Biochemist: The target is a DUF2795 domain-containing protein from Methanosarcina, with this sequence: MQASATEVQNALGNLNYPIKKRQLVEEAKRQNVSNDVMQILENIPNREYDSSSNVMQEFEGFQKAVQVFHNRQYPARKQELVEEAKNLHVRDVIVRALEACPDKEYSSPADVFNECRARLQGENSI

The starting minibinder is: EAYSELGRKVKAAESPREVLELMGQIIEALERLERAPSTEEVEQDIIKLQALFINALIVHDRLAEEERRRQ

Folding the sequences together gives this model.
């Protein structure tokens, strides 16, 4: 697992909640959290968070999404990727992207990502 | 580093088209690392780029929805 739940808890666990996303991100910058952690925090929903548990739920959901692509064997078939994403309860946008991909064997994460991107380009052209 | 610059650009993107261009750059970087000899540093960079692409999917979805609502 690339980013550490411990790093997030150490940086953000003792803040005075509720806190807005902007304030969370500013505090994480002040504490010099790793770029991996910062990247995830900047992409959690823009809302007020009532507790560090709410922040961690969004953070952990993102880490599970990375697991779908990284900690698995290739070649991988479309249905294997979709089933893993659903079993890990990743964000719906990720499941939708995988479901829209061609039913083929994928040789690597980049191969999957190329098809995800191609689908988005095609859908926006109409 | 290339990862940090791409991350800033994804965060700052204002249109779905801009995110699609960045996705292409992320994929190219990932492909180069997938062909490189496996080291701990390469594996960490691979994970970072995969995470960044997933962020890009989320950002694209948000921007595309916002663009549709303006129509």

Structural biologist: All the structures and effects we discuss are computed predictions, plausible but not confirmed by measurement.

Biochemist: What does Ser4Glu, in the binder's first helix, do?

Structural biologist: Predicted affinity is about the same. Ser4 hydrogen-bonds to the target's Asn35, while the glutamate finds no lasting partner, so that bond seems dispensable. The starting design remains our template, the best design so far, on which the next mutant is built.

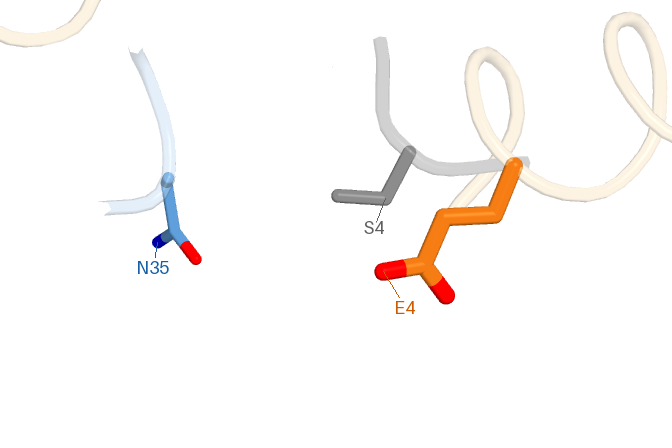
Ser4Glu beside target Asn35, with the old side chain in gray, the new one in orange and target residues in blue. Only one of the repeated predictions is pictured each time, with dashes for its possible hydrogen bonds; the text goes by what most predictions agree on, which may be fewer bonds.

Biochemist: And Asp61His, in the third helix?

Structural biologist: It makes no real difference to predicted affinity. Asp61 rests against the target's Val93 and forms a salt bridge with its Arg96. Histidine keeps only the Val93 contact, suggesting that the charge pair adds little.

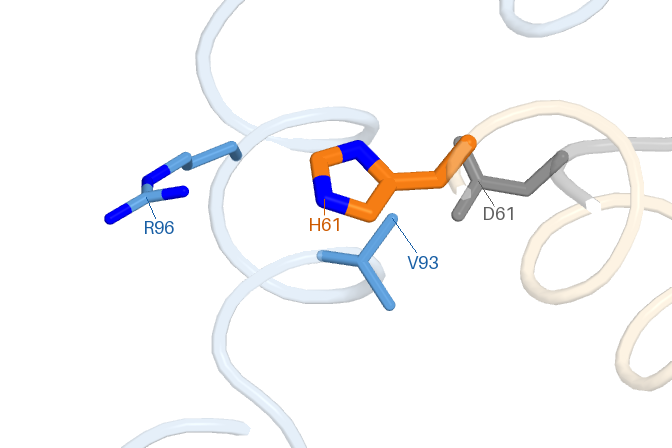
Asp61His with target residues Val93 and Arg96.

Biochemist: How does Glu21Ala fare in the second helix?

Structural biologist: This mutant is a comparable predicted binder. Glutamate and alanine both just graze the target's Arg117, so shortening the side chain removes little from the interface.

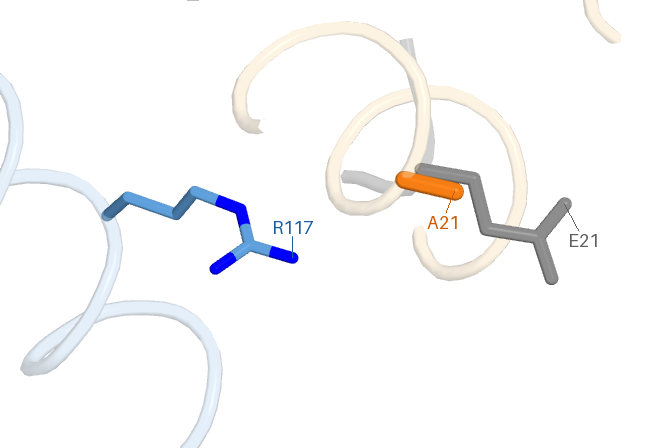
Glu21Ala beside target Arg117.

Biochemist: What about Lys11Glu, in the first helix?

Structural biologist: Predicted affinity is higher, and this mutant becomes the template. Lys11 lies against the target's Glu42, whereas Glu11 forms a salt bridge with the target's Lys21 and touches its Asn46. An acid probably suits this spot because it complements Lys21, which a lysine would repel.

Other contacts shift too. The binder's Lys48 now pairs with target Glu42, its Glu34 packs against target Ala110, and its Ala51 meets target Asn43, although its Asn55 loses a hydrogen bond to Asn43. The benefit may come partly from this wider adjustment.

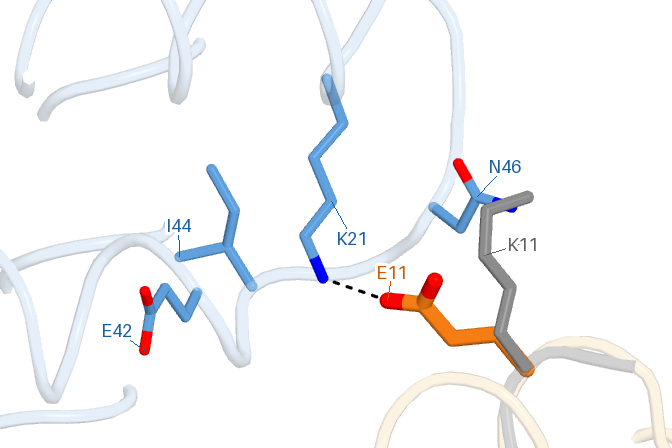
Lys11Glu, with the old binder overlaid on the new pose, among target Lys21, Glu42, Ile44 and Asn46.

Biochemist: With Glu11 in place, what happens with Phe53Leu in the third helix?

Structural biologist: Predicted affinity holds level. Phe53 contacts the target's Phe113 and Cys116, and the smaller leucine reaches only Phe113. The binder's Met23, Leu30 and Leu57 also lose touch with target Leu120, Phe113 and Ala97, respectively. The contacts don't explain why these losses are tolerated. The template keeps Phe53.

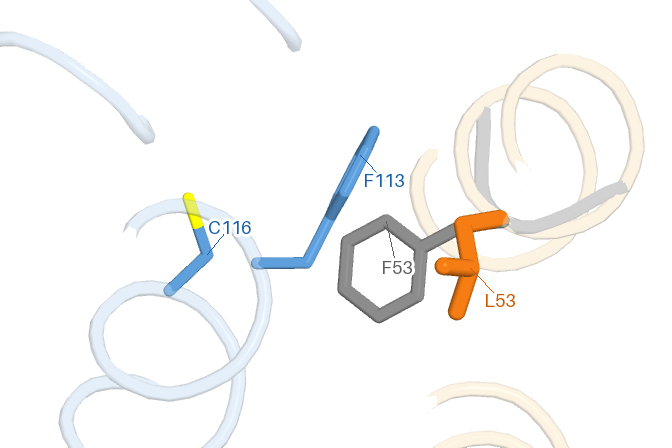
Phe53Leu with target Phe113 and Cys116.

Biochemist: Back at binder position 21, what does Glu21Asn give?

Structural biologist: Much the same predicted affinity as the template. The neutral amide only brushes the target's Arg117, as the acid does.

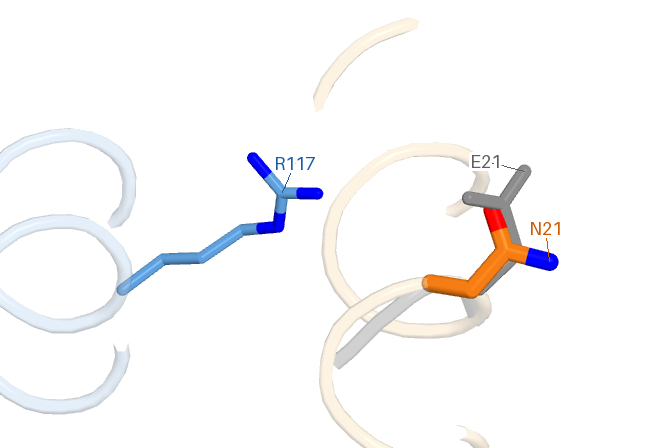
Glu21Asn beside target Arg117.

Biochemist: And Gln44Asn, in the third helix?

Structural biologist: It is neither a better nor a poorer predicted binder. Asparagine is a carbon shorter than glutamine but still rests against the target's Asn35.

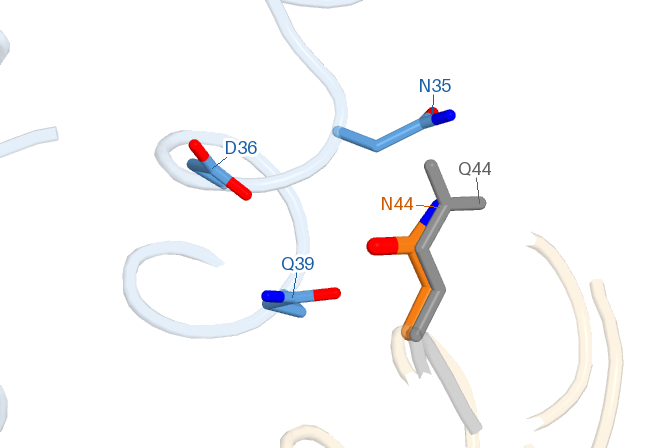
Gln44Asn with target Asn35, Asp36 and Gln39.

Biochemist: What about a ring there, with Gln44His?

Structural biologist: Predicted affinity is essentially unchanged. Histidine exchanges the contact with target Asn35 for a hydrogen bond to target Asp36. The binder's Ile47 picks up target Met1, while its Lys48 loses the salt bridge to target Glu42. These gains and losses may cancel, or each may be minor.

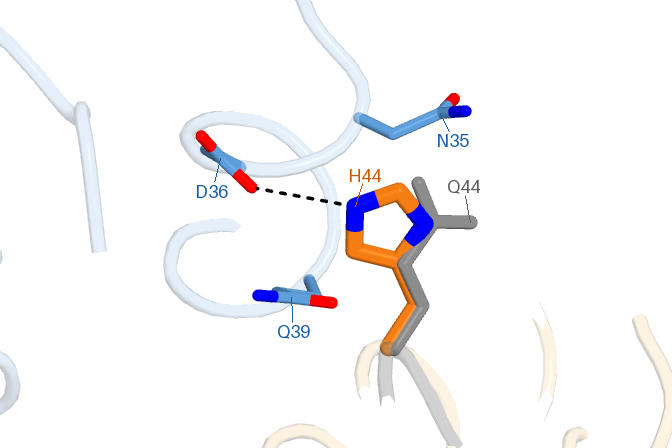
Gln44His with target Asn35, Asp36 and Gln39.

Biochemist: And a positive charge, with Gln44Arg?

Structural biologist: This mutant matches the template in predicted affinity. Arginine leans on target Asn35 as glutamine does, without pairing with the neighboring Asp36, and the binder's Lys48 loses its salt bridge. Gln44 stays.

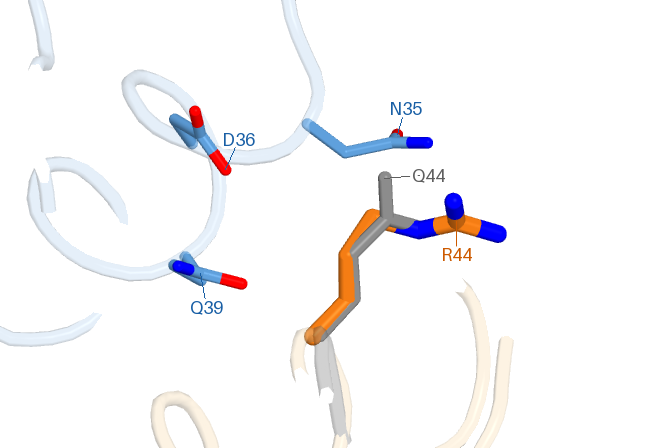
Gln44Arg with target Asn35, Asp36 and Gln39.

Biochemist: How does Glu21Asp compare?

Structural biologist: There is no appreciable change in predicted affinity. The shorter acid has the same glancing contact with target Arg117. Since alanine, asparagine and aspartate all behave like glutamate, binder position 21 appears peripheral.

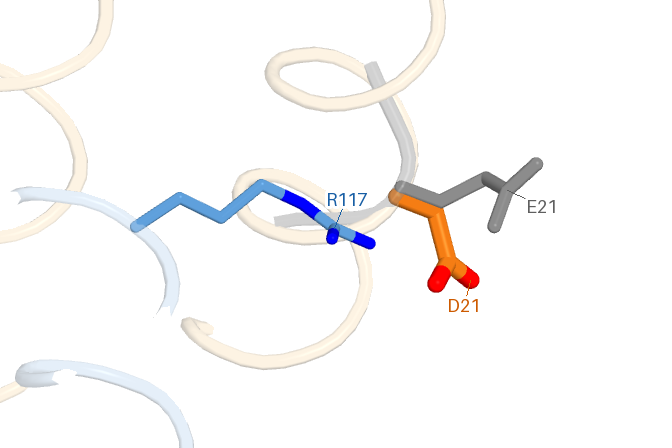
Glu21Asp beside target Arg117.

Biochemist: What does Arg17Leu do, near the start of the second helix?

Structural biologist: It leaves predicted affinity about where it is. Arg17 has no persistent partner on the target, and leucine only skims the target's Asn124, probably burying too little surface to matter.

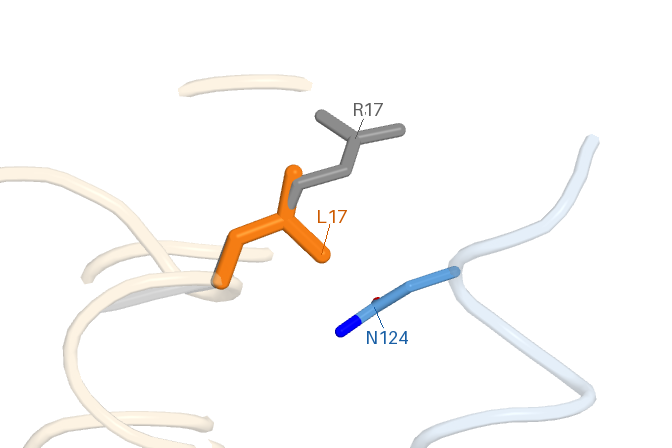
Arg17Leu beside target Asn124.

Biochemist: And the neighboring replacement, Pro16Leu?

Structural biologist: That is a similar predicted binder to the template. Leucine settles against target Asn124, which proline hardly reaches, and the salt bridge from the binder's Lys48 drops out. A hydrophobic side chain may have little to gain from a polar amide.

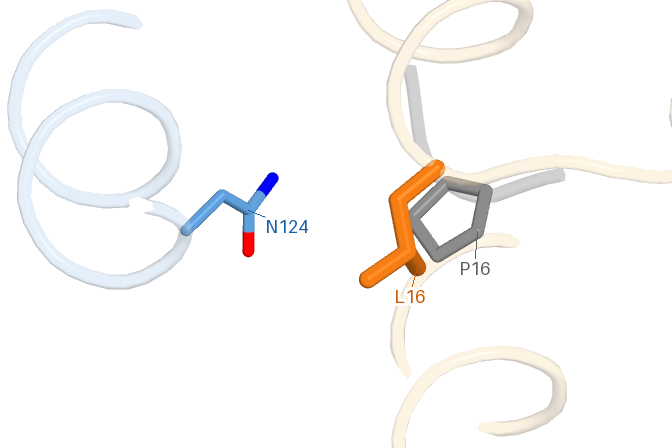
Pro16Leu beside target Asn124.

Biochemist: What happens with Asn55Tyr, in the third helix?

Structural biologist: It is a poorer predicted binder, so the template keeps Asn55. Asparagine sits against the target's Asn43 and Phe62, and tyrosine retains both and adds its Ile44. Elsewhere, though, the binder's Leu30 and Glu34 lose their packing against target Pro109 and Ala110, respectively, and its Lys48 loses the salt bridge.

My inference is that the bulky ring shifts how the binder sits, loosening the second helix. The salt bridge alone is an unlikely cause, since other mutants lose it without penalty.

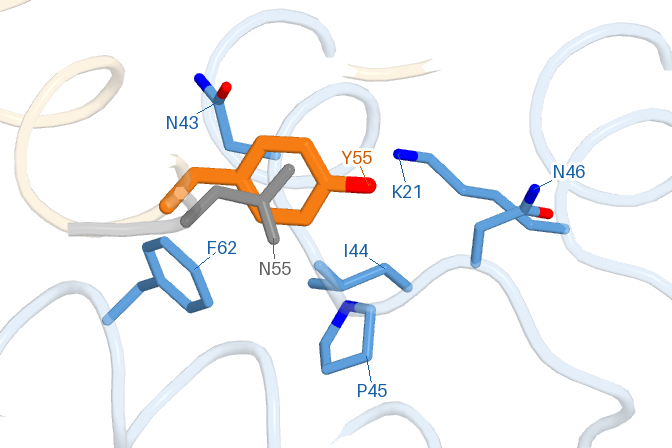
Asn55Tyr among target Lys21, Asn43, Ile44, Pro45, Asn46 and Phe62.

Biochemist: What about Leu52His, one helical turn earlier?

Structural biologist: Predicted affinity is on a par with the template's. Leucine makes only marginal contact with target Asn43, while histidine hydrogen-bonds to it, and the binder's Lys48 again parts from target Glu42. A new hydrogen bond often gains little because it replaces bonds to water, which may apply here.

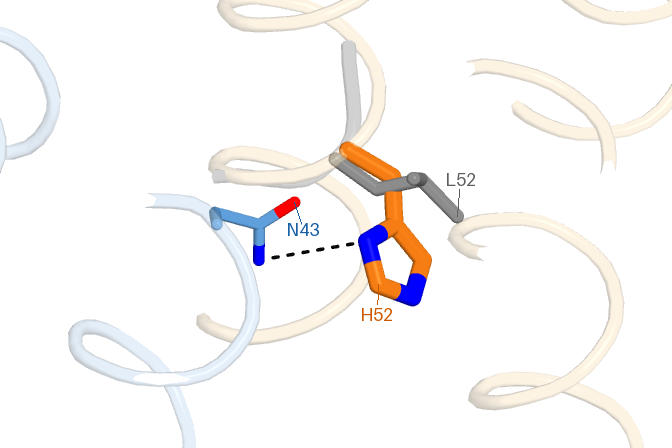
Leu52His beside target Asn43.

Biochemist: What if that third-helix lysine is itself replaced, as in Lys48Thr?

Structural biologist: The mutant is an equivalent predicted binder. Threonine gives up the salt bridge to target Glu42 and hydrogen-bonds to target Gln39 instead. One polar contact seems to serve as well as the other, and the template is unchanged.

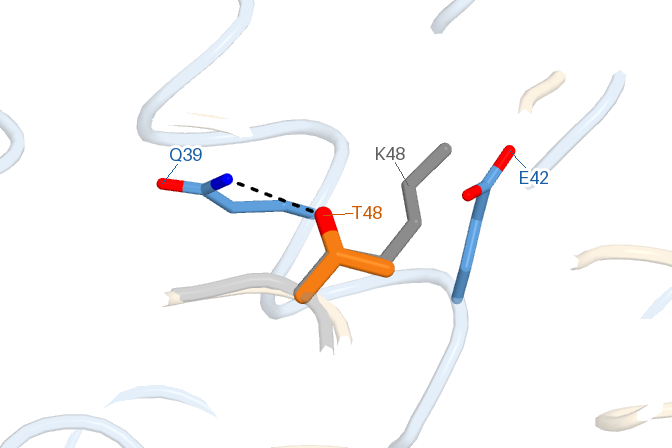
Lys48Thr with target Gln39 and Glu42.

Biochemist: And Lys48Phe?

Structural biologist: This is a better predicted binder and becomes the template, carrying Glu11 with it. In place of the salt bridge, phenylalanine lies across the target's Gln39, Glu42 and Asn43, with a backbone hydrogen bond to Asn43. The binder's Gln44 and Leu52 also gain packing against target Gln39 and Asn43, respectively, while its Ile54 loses contact with target Phe69.

Polar side chains have carbon stems and flat ends that can support a ring. Broader coverage of this target helix probably explains why phenylalanine does more than lysine or threonine.

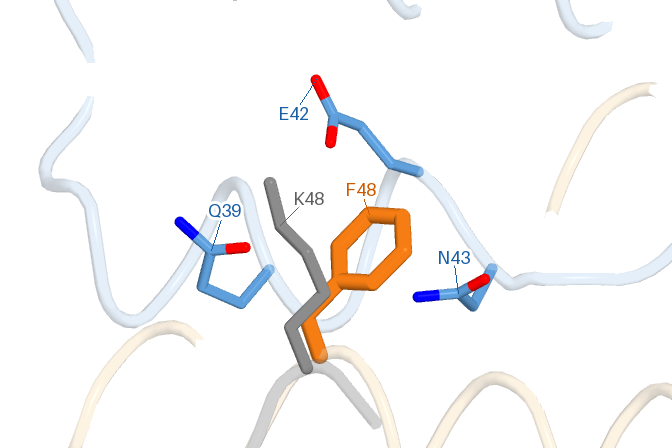
Lys48Phe with target Gln39, Glu42 and Asn43.

Biochemist: On that template, what does Gln50Val do in the same helix?

Structural biologist: Predicted affinity stays about the same. Gln50 hydrogen-bonds to the target's His70 and packs against its His70, Pro109 and Phe113. Valine keeps only Phe113 and adds target Val66. His70 now meets the binder's Glu43 and Ile46 instead of Ile47, and the binder's Ile54 regains target Phe69. The new packing may offset the lost bond.

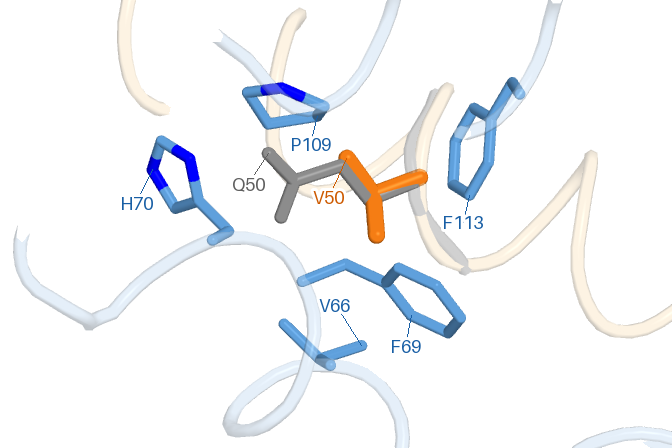
Gln50Val among target Val66, Phe69, His70, Pro109 and Phe113.

Biochemist: And the somewhat larger Gln50Ile?

Structural biologist: It too is level with the template in predicted affinity. Isoleucine lacks the hydrogen bond but keeps glutamine's packing partners and adds target Val66 and Phe69. The binder's Gln44 gains a backbone hydrogen bond to target Gln39, its Ile54 trades target Ile94 for Phe69, and its Leu52 leaves target Asn43. Touching more residues at one position evidently need not help overall, and Gln50 stays.

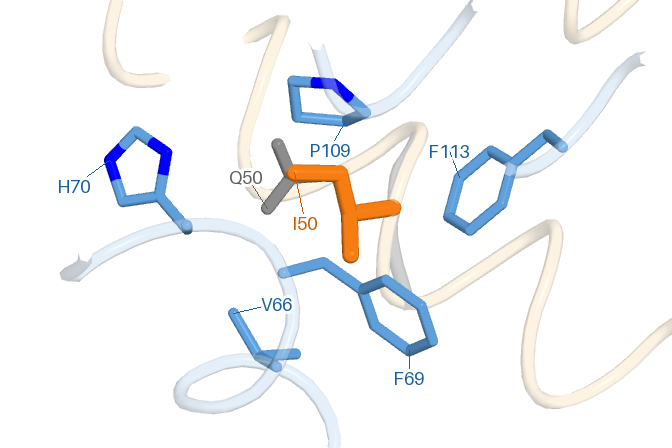
Gln50Ile among target Val66, Phe69, His70, Pro109 and Phe113.

Biochemist: What about Arg68Met, toward the binder's C-terminus?

Structural biologist: Predicted affinity hardly moves. Arginine just brushes target Ile126 and methionine makes no consistent contact, so there seems little to lose. The replacement is not carried forward.

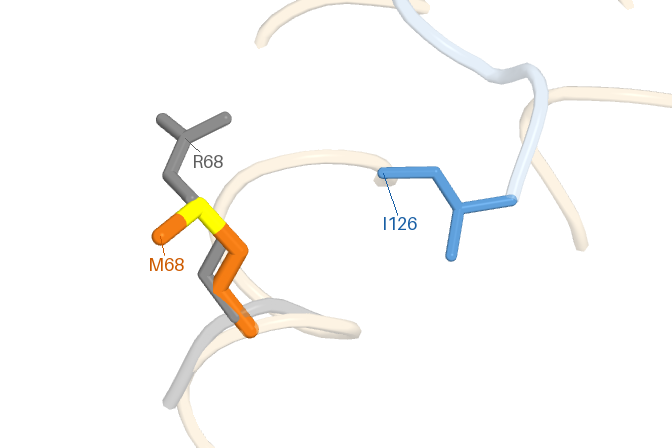
Arg68Met beside target Ile126.

Biochemist: Which design comes out best overall?

Structural biologist: The one with Lys11Glu and Lys48Phe, whose predicted affinity is far higher than the starting design's, and whose interface is modelled with confidence. Its sequence is: EAYSELGRKVEAAESPREVLELMGQIIEALERLERAPSTEEVEQDIIFLQALFINALIVHDRLAEEERRRQ

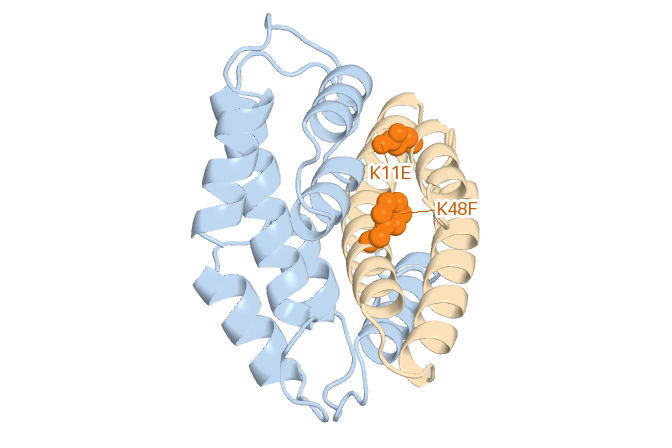
The whole final complex, with the target in pale blue, the binder in pale orange and the binder's Glu11 and Phe48 side chains as orange spheres.

Biochemist: So what does this target want from a binder?

Structural biologist: The predictions favor an acid at binder position 11, facing target Lys21, and an aromatic ring at position 48, spread over target Gln39, Glu42 and Asn43.

These add to a largely hydrophobic interface. In the binder's second helix, Leu20, Met23, Ile27 and Leu30 cover the target from Pro109 to Gln121, while the binder's Glu31 and Glu34 hydrogen-bond to target Asn114 and Ser108. In its third helix, Phe53 meets target Phe113, and the binder's Ile54, Leu57 and Ile58 cover a patch that includes target Phe62, Val66, Ile94 and Ala97. Of these binder positions only 53 is varied, and it tolerates leucine, so the importance of the others is inferred from their contacts.

The predictions also favor keeping the compact asparagine at binder position 55 and avoiding tyrosine there, and perhaps similar bulk. Position 50 accepts glutamine, valine or isoleucine. The replacements at 4, 16, 17, 21, 44, 52, 61 and 68 make little difference, so an isolated hydrogen bond or an extra contact at the rim should not be expected to raise affinity.